Researcher: Which surface does the antibody cover on the helix-turn-helix protein from Corynebacterium?

Modeller: A mostly helical face with adjoining loops. Its middle is hydrophobic, with aromatic and aliphatic side chains, and acidic residues surround much of it. That calls for greasy side chains in the centre and polar or positive ones near the acids. Everything here, structures and binding changes alike, comes from computer prediction; nothing has been measured at the bench.

Researcher: These are the sequences, numbered sequentially along each chain.
Target: MTTYYMTKDVADIFGIQVSDVAYWCRAGHLKAMPRTSPGQPWRIPKSEVERLAEEGLPPSRRTLERP
Starting antibody, heavy and light variable domains: VH: EVQLQESGPGLAKPSQTLSLTCSVTGSSMIYFQYNWIRKFPGNKLEYMGYIFYLGTTYYNPSLKSQISITRDTSKNHYYLQLNSVTTEDTATYYCARSLFFSVKFTVWGTGTTVTVSS VL: DIVLTQSPASLPVSLGQRATISCRASKSVMRNDINLLHWYQQKPGQPPKPLIYLGSHLKSGVPARFSGSGSGTDFTLNIHPVEEEDAATYYCQHKWHIVPTFGGGTKLEIK

Modeller: In the starting model, heavy-chain Phe101 reaches the target's Ile16, Trp24, Leu52, Gly56 and Leu57. Light-chain Arg31 forms a salt bridge with the target's Asp12, and light-chain Asn32 bonds with Tyr5, Asp9 and Asp12. This design is the first current lead.

Researcher: Trial 1 is heavy-chain Y31N + light-chain L36F. Tyr31 lies against the target's Pro59 and Leu64, and Leu36 against Ile13. What happens?

Modeller: The pair is predicted to bind worse, so the current lead stays. Asn31 keeps Pro59 but loses Leu64, plausibly because it is smaller and has no aromatic ring. Phe36 makes only slight contact with Ile13 and Ala53. The two effects can't be separated.

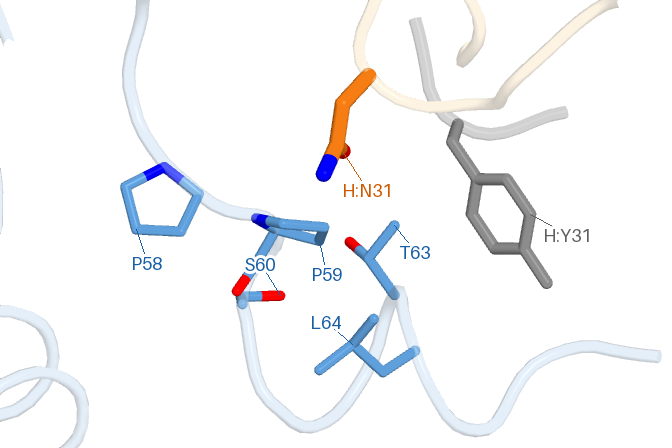
Heavy-chain Y31N beside the target's Pro58, Pro59, Ser60, Thr63 and Leu64, with the old side chain gray, the new one orange and the target's residues blue. Dashes in these pictures mark polar contacts in a single prediction; only those that persist from model to model count as bonds in the text.

Researcher: Trial 2 is heavy-chain L99Y + F101L with light-chain H97T. Leu99 touches Gly56, Phe101 fills the hydrophobic patch, and His97 hydrogen-bonds to the backbone of Gly15. Does this help?

Modeller: No, predicted binding is weaker, and the current lead is kept. Tyr99 adds Glu55 and Pro58, and Leu101 gains Phe14 while losing Gly56 and Leu57. Thr97 has no steady contact, perhaps because it is shorter than His. Which replacement costs most is unresolved.

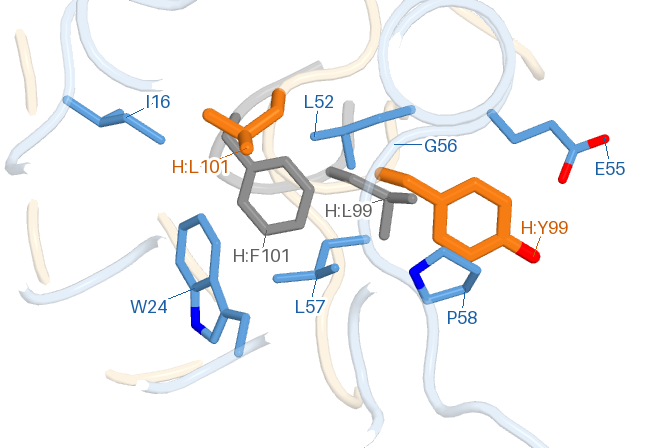
Heavy-chain L99Y and F101L near the target's Ile16, Trp24, Leu52, Glu55, Gly56, Leu57 and Pro58.

Researcher: Trial 3 is heavy-chain Y53F + F101I with light-chain R31K. Tyr53 touches Leu64, Phe101 sits in the patch, and Arg31 pairs with Asp12 and touches Ile13.

Modeller: Predicted affinity is about the same, so nothing is carried forward. Phe53 loses its contact, while Ile101 still reaches Ile16, Trp24 and Leu52. Lys31 keeps Ile13 but not the modelled salt bridge. It does keep a positive charge near Asp12, which may help limit the damage.

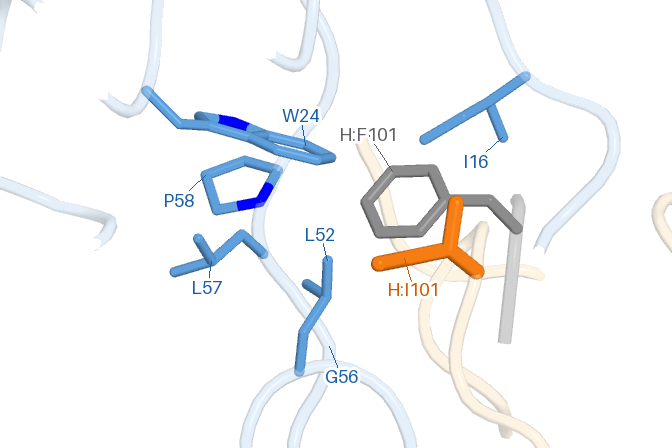
Heavy-chain F101I near the target's Ile16, Trp24, Leu52, Gly56, Leu57 and Pro58.

Researcher: Trial 4 is heavy-chain Y31S + L54I. Tyr31 touches Pro59 and Leu64; Leu54 touches Leu64. What does the model say?

Modeller: There is little to choose between the pair and the current lead in predicted binding, and the lead stays. Ser31 and Ile54 both lack steady contacts, and heavy-chain Tyr53 also loses Leu64. These edge contacts may therefore contribute little in the starting arrangement.

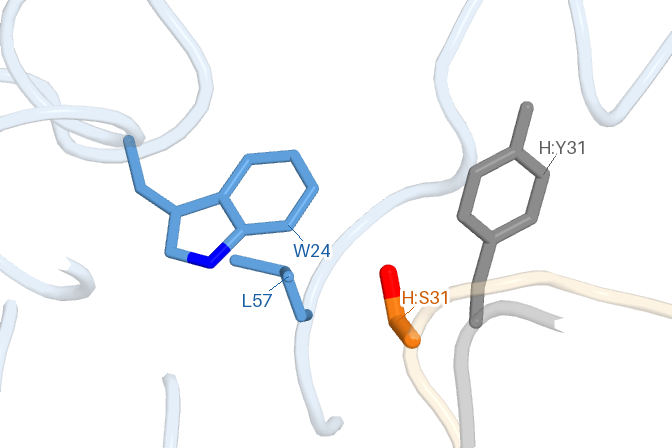
Heavy-chain Y31S near the target's Trp24 and Leu57, with the old binder laid onto the new pose.

Researcher: Trial 5 is heavy-chain F100Y + F101S with light-chain N32S. Phe100 touches Thr63, Phe101 fills the patch, and Asn32 bonds with Tyr5, Asp9 and Asp12.

Modeller: The trio is predicted to bind worse, and the current lead remains. Tyr100 moves to Leu64. Ser101 retains only Ile16, and Ser32 keeps its backbone bond to Tyr5 but loses the side-chain bonds to Asp9 and Asp12. A small, polar Ser probably fills the greasy patch poorly, though the other replacements may matter too.

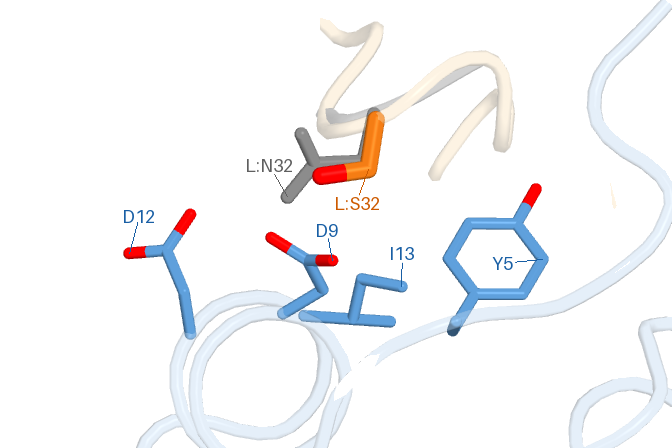
Light-chain N32S near the target's Tyr5, Asp9, Asp12 and Ile13.

Researcher: Trial 6 is heavy-chain Y53I + F101Y with light-chain L36V. The old residues touch Leu64, the hydrophobic patch and Ile13, respectively.

Modeller: Predicted affinity falls sharply, so the current lead stands. The model can't place this variant reliably, so there are no trustworthy new contacts and no clear reason to give.

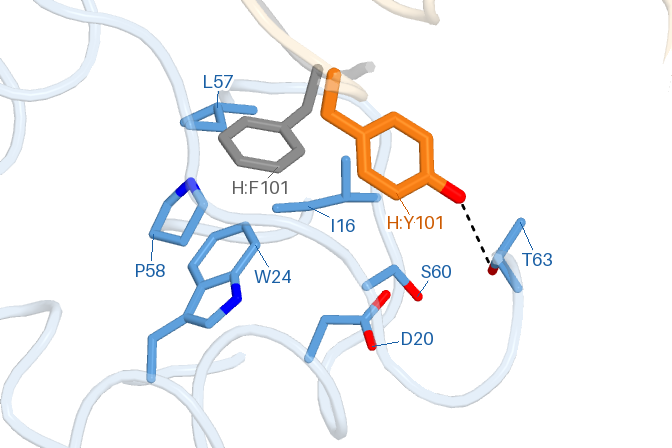
Heavy-chain F101Y near the target's Ile16, Asp20, Trp24, Leu57, Pro58, Ser60 and Thr63.

Researcher: Trial 7 is heavy-chain L99I + light-chain H57L. Leu99 touches Gly56; His57 hydrogen-bonds to Glu50 and lies against it.

Modeller: This pair is predicted to bind better, and both replacements enter the current lead. Leu57 still lies against Glu50 without the hydrogen bond, and Ile99 only grazes Glu55 and Leu57. Several contacts elsewhere disappear, so the contact list doesn't explain the gain.

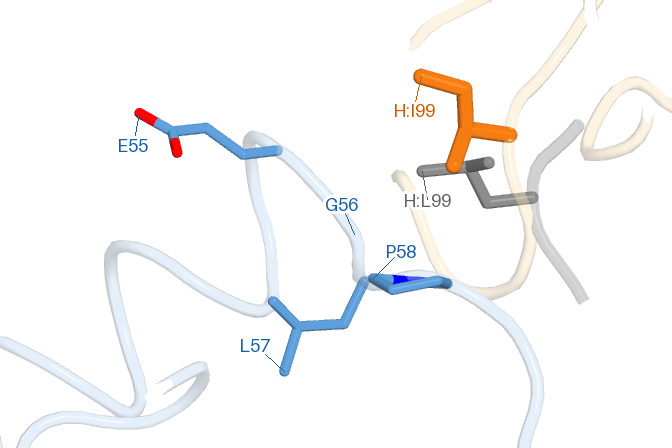
Heavy-chain L99I near the target's Glu55, Gly56, Leu57 and Pro58.

Researcher: Trial 8 adds heavy-chain T56W + F100V. In this lead, Thr56 just reaches Arg66, and Phe100 rests on Pro59.

Modeller: Predicted binding is weaker, and the current lead is unchanged. Trp56 gains Leu64, Glu65 and Pro67, but Val100 has only a faint contact with Thr63. Val's smaller size may explain that lost packing; the share of each replacement is unknown.

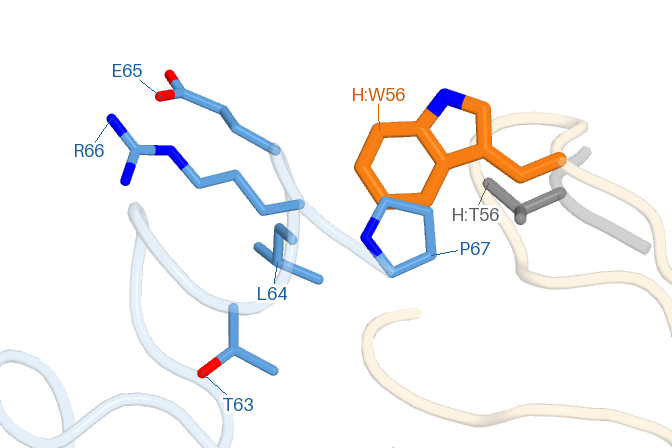
Heavy-chain T56W near the target's Thr63, Leu64, Glu65, Arg66 and Pro67.

Researcher: Trial 9 is heavy-chain F100Y with light-chain I34L + K59V. Phe100 touches Pro59, Ile34 touches Tyr5, Ile13, Lys46 and Val49, and Lys59 forms a salt bridge with Glu54.

Modeller: The trio is predicted to bind better, and all three replacements join the current lead. Tyr100 lies against Leu64 and forms a backbone-to-backbone hydrogen bond with Leu57. Leu34 keeps Tyr5 and Ile13, while Val59 gives up the salt bridge. Phe101 also gains Phe14. The extra heavy-chain contacts may help, but no single replacement can be credited.

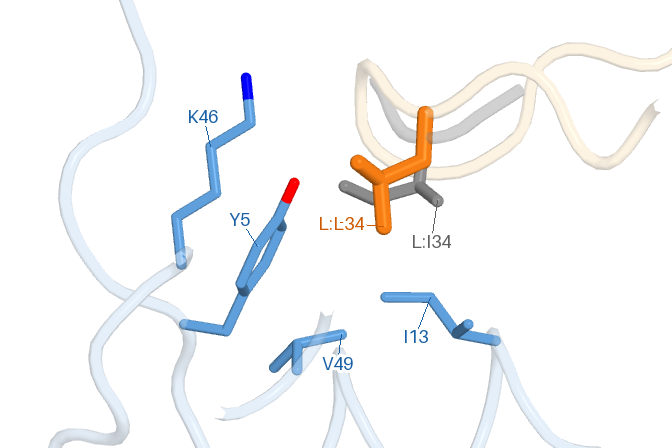
Light-chain I34L near the target's Tyr5, Ile13, Lys46 and Val49.

Researcher: Trial 10 is heavy-chain F101G + T106K with light-chain N32Y. Phe101 now touches Phe14, Ile16, Trp24 and Leu57; Thr106 has no steady contact; Asn32 bonds with Tyr5 and Asp9.

Modeller: It is predicted to bind worse, so the current lead holds. Gly101 has no side chain to fill the patch, a likely part of the loss. Tyr32 keeps the backbone bond to Tyr5 and hydrogen-bonds to Asp12 instead of Asp9. Lys106 contacts nothing steadily.

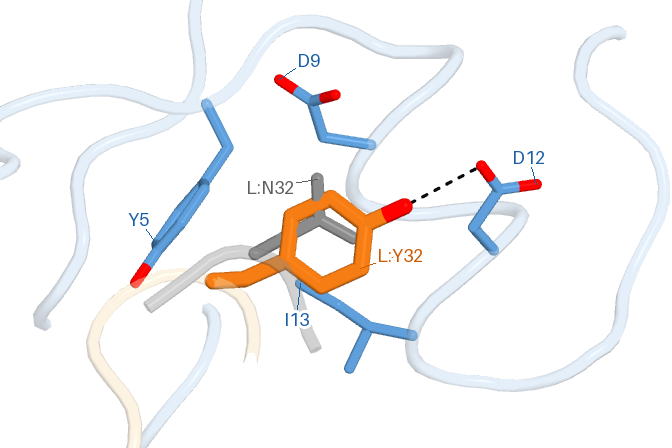
Light-chain N32Y near the target's Tyr5, Asp9, Asp12 and Ile13.

Researcher: Trial 11 is heavy-chain Y31E + T106K with light-chain R31F. Tyr31 now spans Pro59, Ser60, Arg61 and Leu64, Thr106 is still without contact, and Arg31 pairs with Asp12.

Modeller: Predicted affinity falls, and the current lead stays. Glu31 reaches only Pro58 and Pro59. Phe31 touches Tyr5, Asp9, Asp12 and Ile13 but can't replace Arg's positive charge beside the acids, which may contribute. Lys106 again finds no partner.

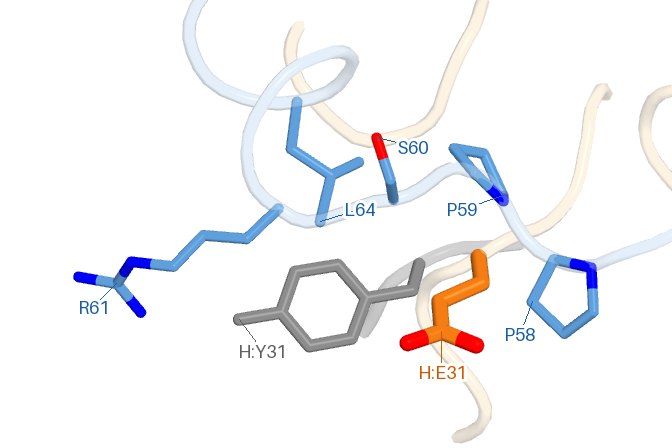
Heavy-chain Y31E near the target's Pro58, Pro59, Ser60, Arg61 and Leu64.

Researcher: Trial 12 is heavy-chain Y31D + S102Y + V103N. Tyr31 has the contacts just described, Ser102 hydrogen-bonds to the backbone of Glu54, and Val103 shares a backbone-to-backbone bond with Ala53.

Modeller: Predicted binding is far weaker, and the current lead survives. The antibody shifts on the target. Asp31 keeps only Pro59, Tyr102 touches Ala53 and Gly56, and Asn103 loses steady contact. Tyr102 may be too bulky for Ser's place, but the three effects are entangled.

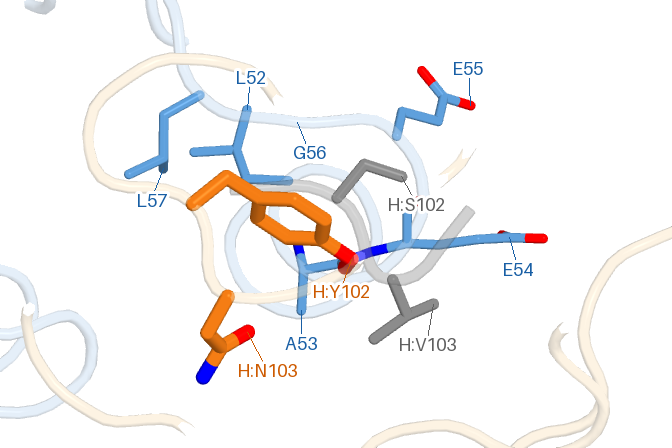
Heavy-chain S102Y and V103N near the target's Leu52, Ala53, Glu54, Glu55, Gly56 and Leu57, with the old binder laid onto the new pose.

Researcher: Trial 13 is heavy-chain F101I with light-chain Y53F + L54A. Phe101 fills the patch, Tyr53 hydrogen-bonds to Glu54 and touches Glu50 and Ala53, and Leu54 touches Glu50 and Ala53.

Modeller: The trio is predicted to bind much worse, leaving the current lead in place. Its placement is too uncertain to read new contacts. Phe53 lacks the hydroxyl of Tyr and Ala54 is smaller than Leu, so lost light-chain contacts are one possible cause.

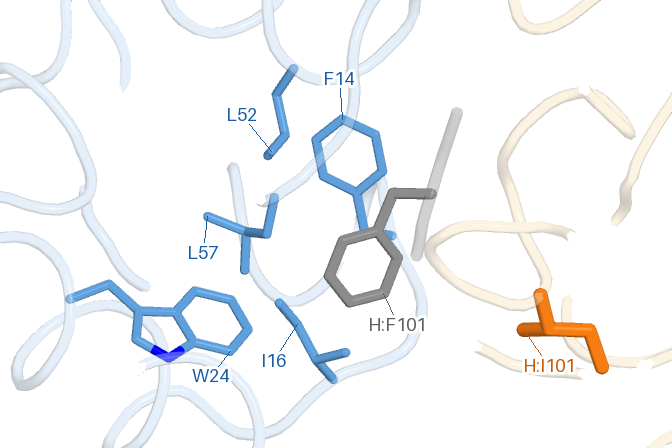
Heavy-chain F101I near the target's Phe14, Ile16, Trp24, Leu52 and Leu57, with the variant laid onto the earlier design's pose.

Researcher: Trial 14 is heavy-chain F32S + I99N with light-chain Y53Q. Phe32 touches Pro59, Ile99 touches Gly56 and Leu57, and Tyr53 has the contacts just named.

Modeller: Predicted affinity drops steeply, and the current lead is retained. The new contacts can't be trusted here either. All three replacements remove hydrophobic or aromatic surface, a plausible shared cost, but none is isolated.

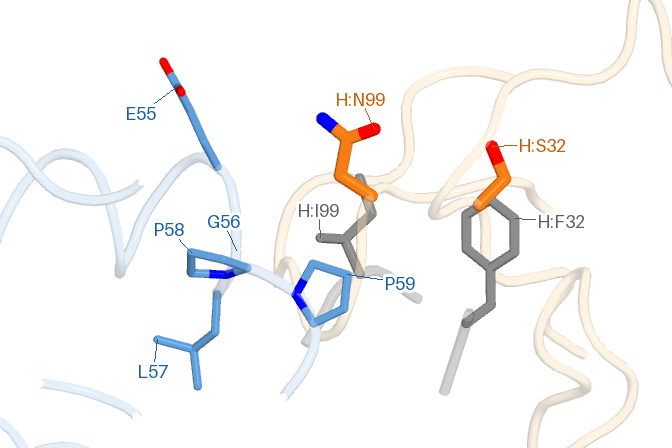
Heavy-chain F32S and I99N near the target's Glu55, Gly56, Leu57, Pro58 and Pro59.

Researcher: Trial 15 is heavy-chain M29V + light-chain R31F. Met29 has no steady contact; Arg31 pairs with Asp12.

Modeller: Predicted binding is weaker, so the current lead stays. Val29 is also without contact, while Phe31 touches Tyr5, Asp9 and Ile13. The lost positive charge near Asp12 is again the likelier reason, though Val29 isn't ruled out.

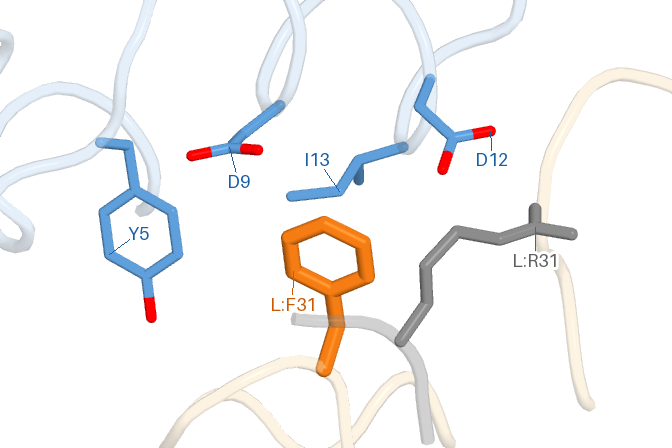
Light-chain R31F near the target's Tyr5, Asp9, Asp12 and Ile13.

Researcher: Trial 16 is heavy-chain Y58L + S102N + V103A. Tyr58 has no steady contact, Ser102 bonds to Glu54's backbone and touches Glu55, and Val103 has its backbone bond with Ala53.

Modeller: This is predicted to bind far worse, and the current lead doesn't change. With no reliable placement, the contacts can't say which replacement is responsible.

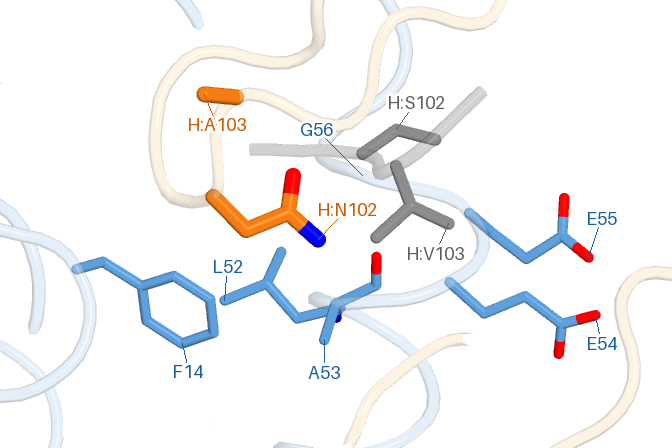
Heavy-chain S102N and V103A near the target's Phe14, Leu52, Ala53, Glu54, Glu55 and Gly56, with the variant laid onto the earlier design's pose.

Researcher: Trial 17 is heavy-chain Y31M + Y100F with light-chain L54D. Tyr31 touches Pro59, Ser60, Arg61 and Leu64, Tyr100 touches Leu64 and bonds with Leu57 through its backbone, and Leu54 touches Glu50 and Ala53.

Modeller: Predicted affinity falls a long way, and the current lead remains. Placement is again unreliable. Asp54 would put a negative charge near Glu50, a possible source of repulsion, but the other two replacements may contribute.

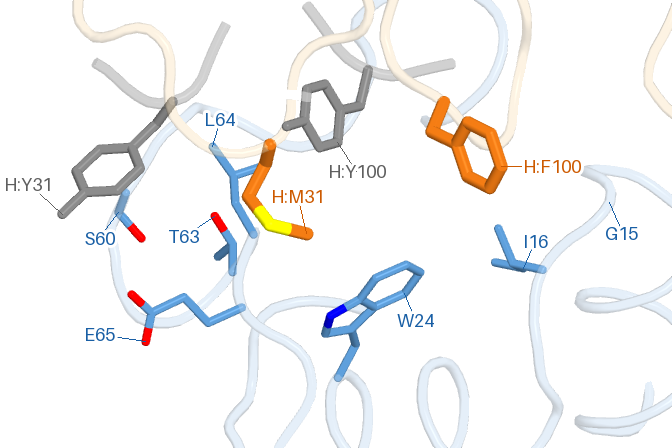
Heavy-chain Y31M and Y100F near the target's Gly15, Ile16, Trp24, Ser60, Thr63, Leu64 and Glu65, with the variant laid onto the earlier design's pose.

Researcher: Which design finishes best?

Modeller: The lead from trial 9, carrying heavy-chain L99I + F100Y and light-chain I34L + H57L + K59V. It is predicted to bind far better than the starting antibody, with moderate confidence in its modelled interface.
Final antibody, heavy and light variable domains: VH: EVQLQESGPGLAKPSQTLSLTCSVTGSSMIYFQYNWIRKFPGNKLEYMGYIFYLGTTYYNPSLKSQISITRDTSKNHYYLQLNSVTTEDTATYYCARSIYFSVKFTVWGTGTTVTVSS VL: DIVLTQSPASLPVSLGQRATISCRASKSVMRNDLNLLHWYQQKPGQPPKPLIYLGSLLVSGVPARFSGSGSGTDFTLNIHPVEEEDAATYYCQHKWHIVPTFGGGTKLEIK

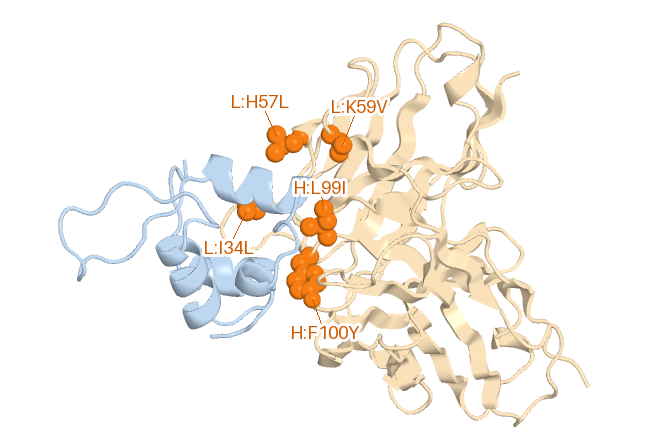
The whole final complex, with the target pale blue, the binder pale orange and the side chains that differ from the start shown as orange spheres.

Researcher: What does this target want from a binder?

Modeller: The predictions favor a large hydrophobic side chain at heavy-chain 101, facing Phe14, Ile16, Trp24 and Leu57. Phe is in the best design. Ile is tolerated in one combination but not another, and the groups with Ser or Gly do worse. Beside it, Ile99 and Tyr100 belong to the best design, though Tyr100 also appears in a losing group. Small Ser102 and Val103 look worth keeping, since both groups that change them fall far behind.

On the light chain, the predictions favor a positive charge at 31 near Asp12: Lys holds level in its group, while both groups with Phe lose. Asn32 suits Tyr5 and Asp9, and the groups with Ser or Tyr there do worse. Tyr53 and Leu54 cover Glu50 and Ala53, and every group that alters them is much worse. Leu57 can rest on Glu50 without a hydrogen bond, and losing Lys59's salt bridge is compatible with a better overall prediction.

Heavy-chain Tyr31 is less clear-cut: Ser is neutral in the starting design, but the groups with Asn, Asp, Glu or Met lose. The predictions advise against emptying the hydrophobic centre, removing the positive charge near Asp12, or placing acid beside Glu50. Since every trial combines replacements, these are leads for single-change tests, not settled rules.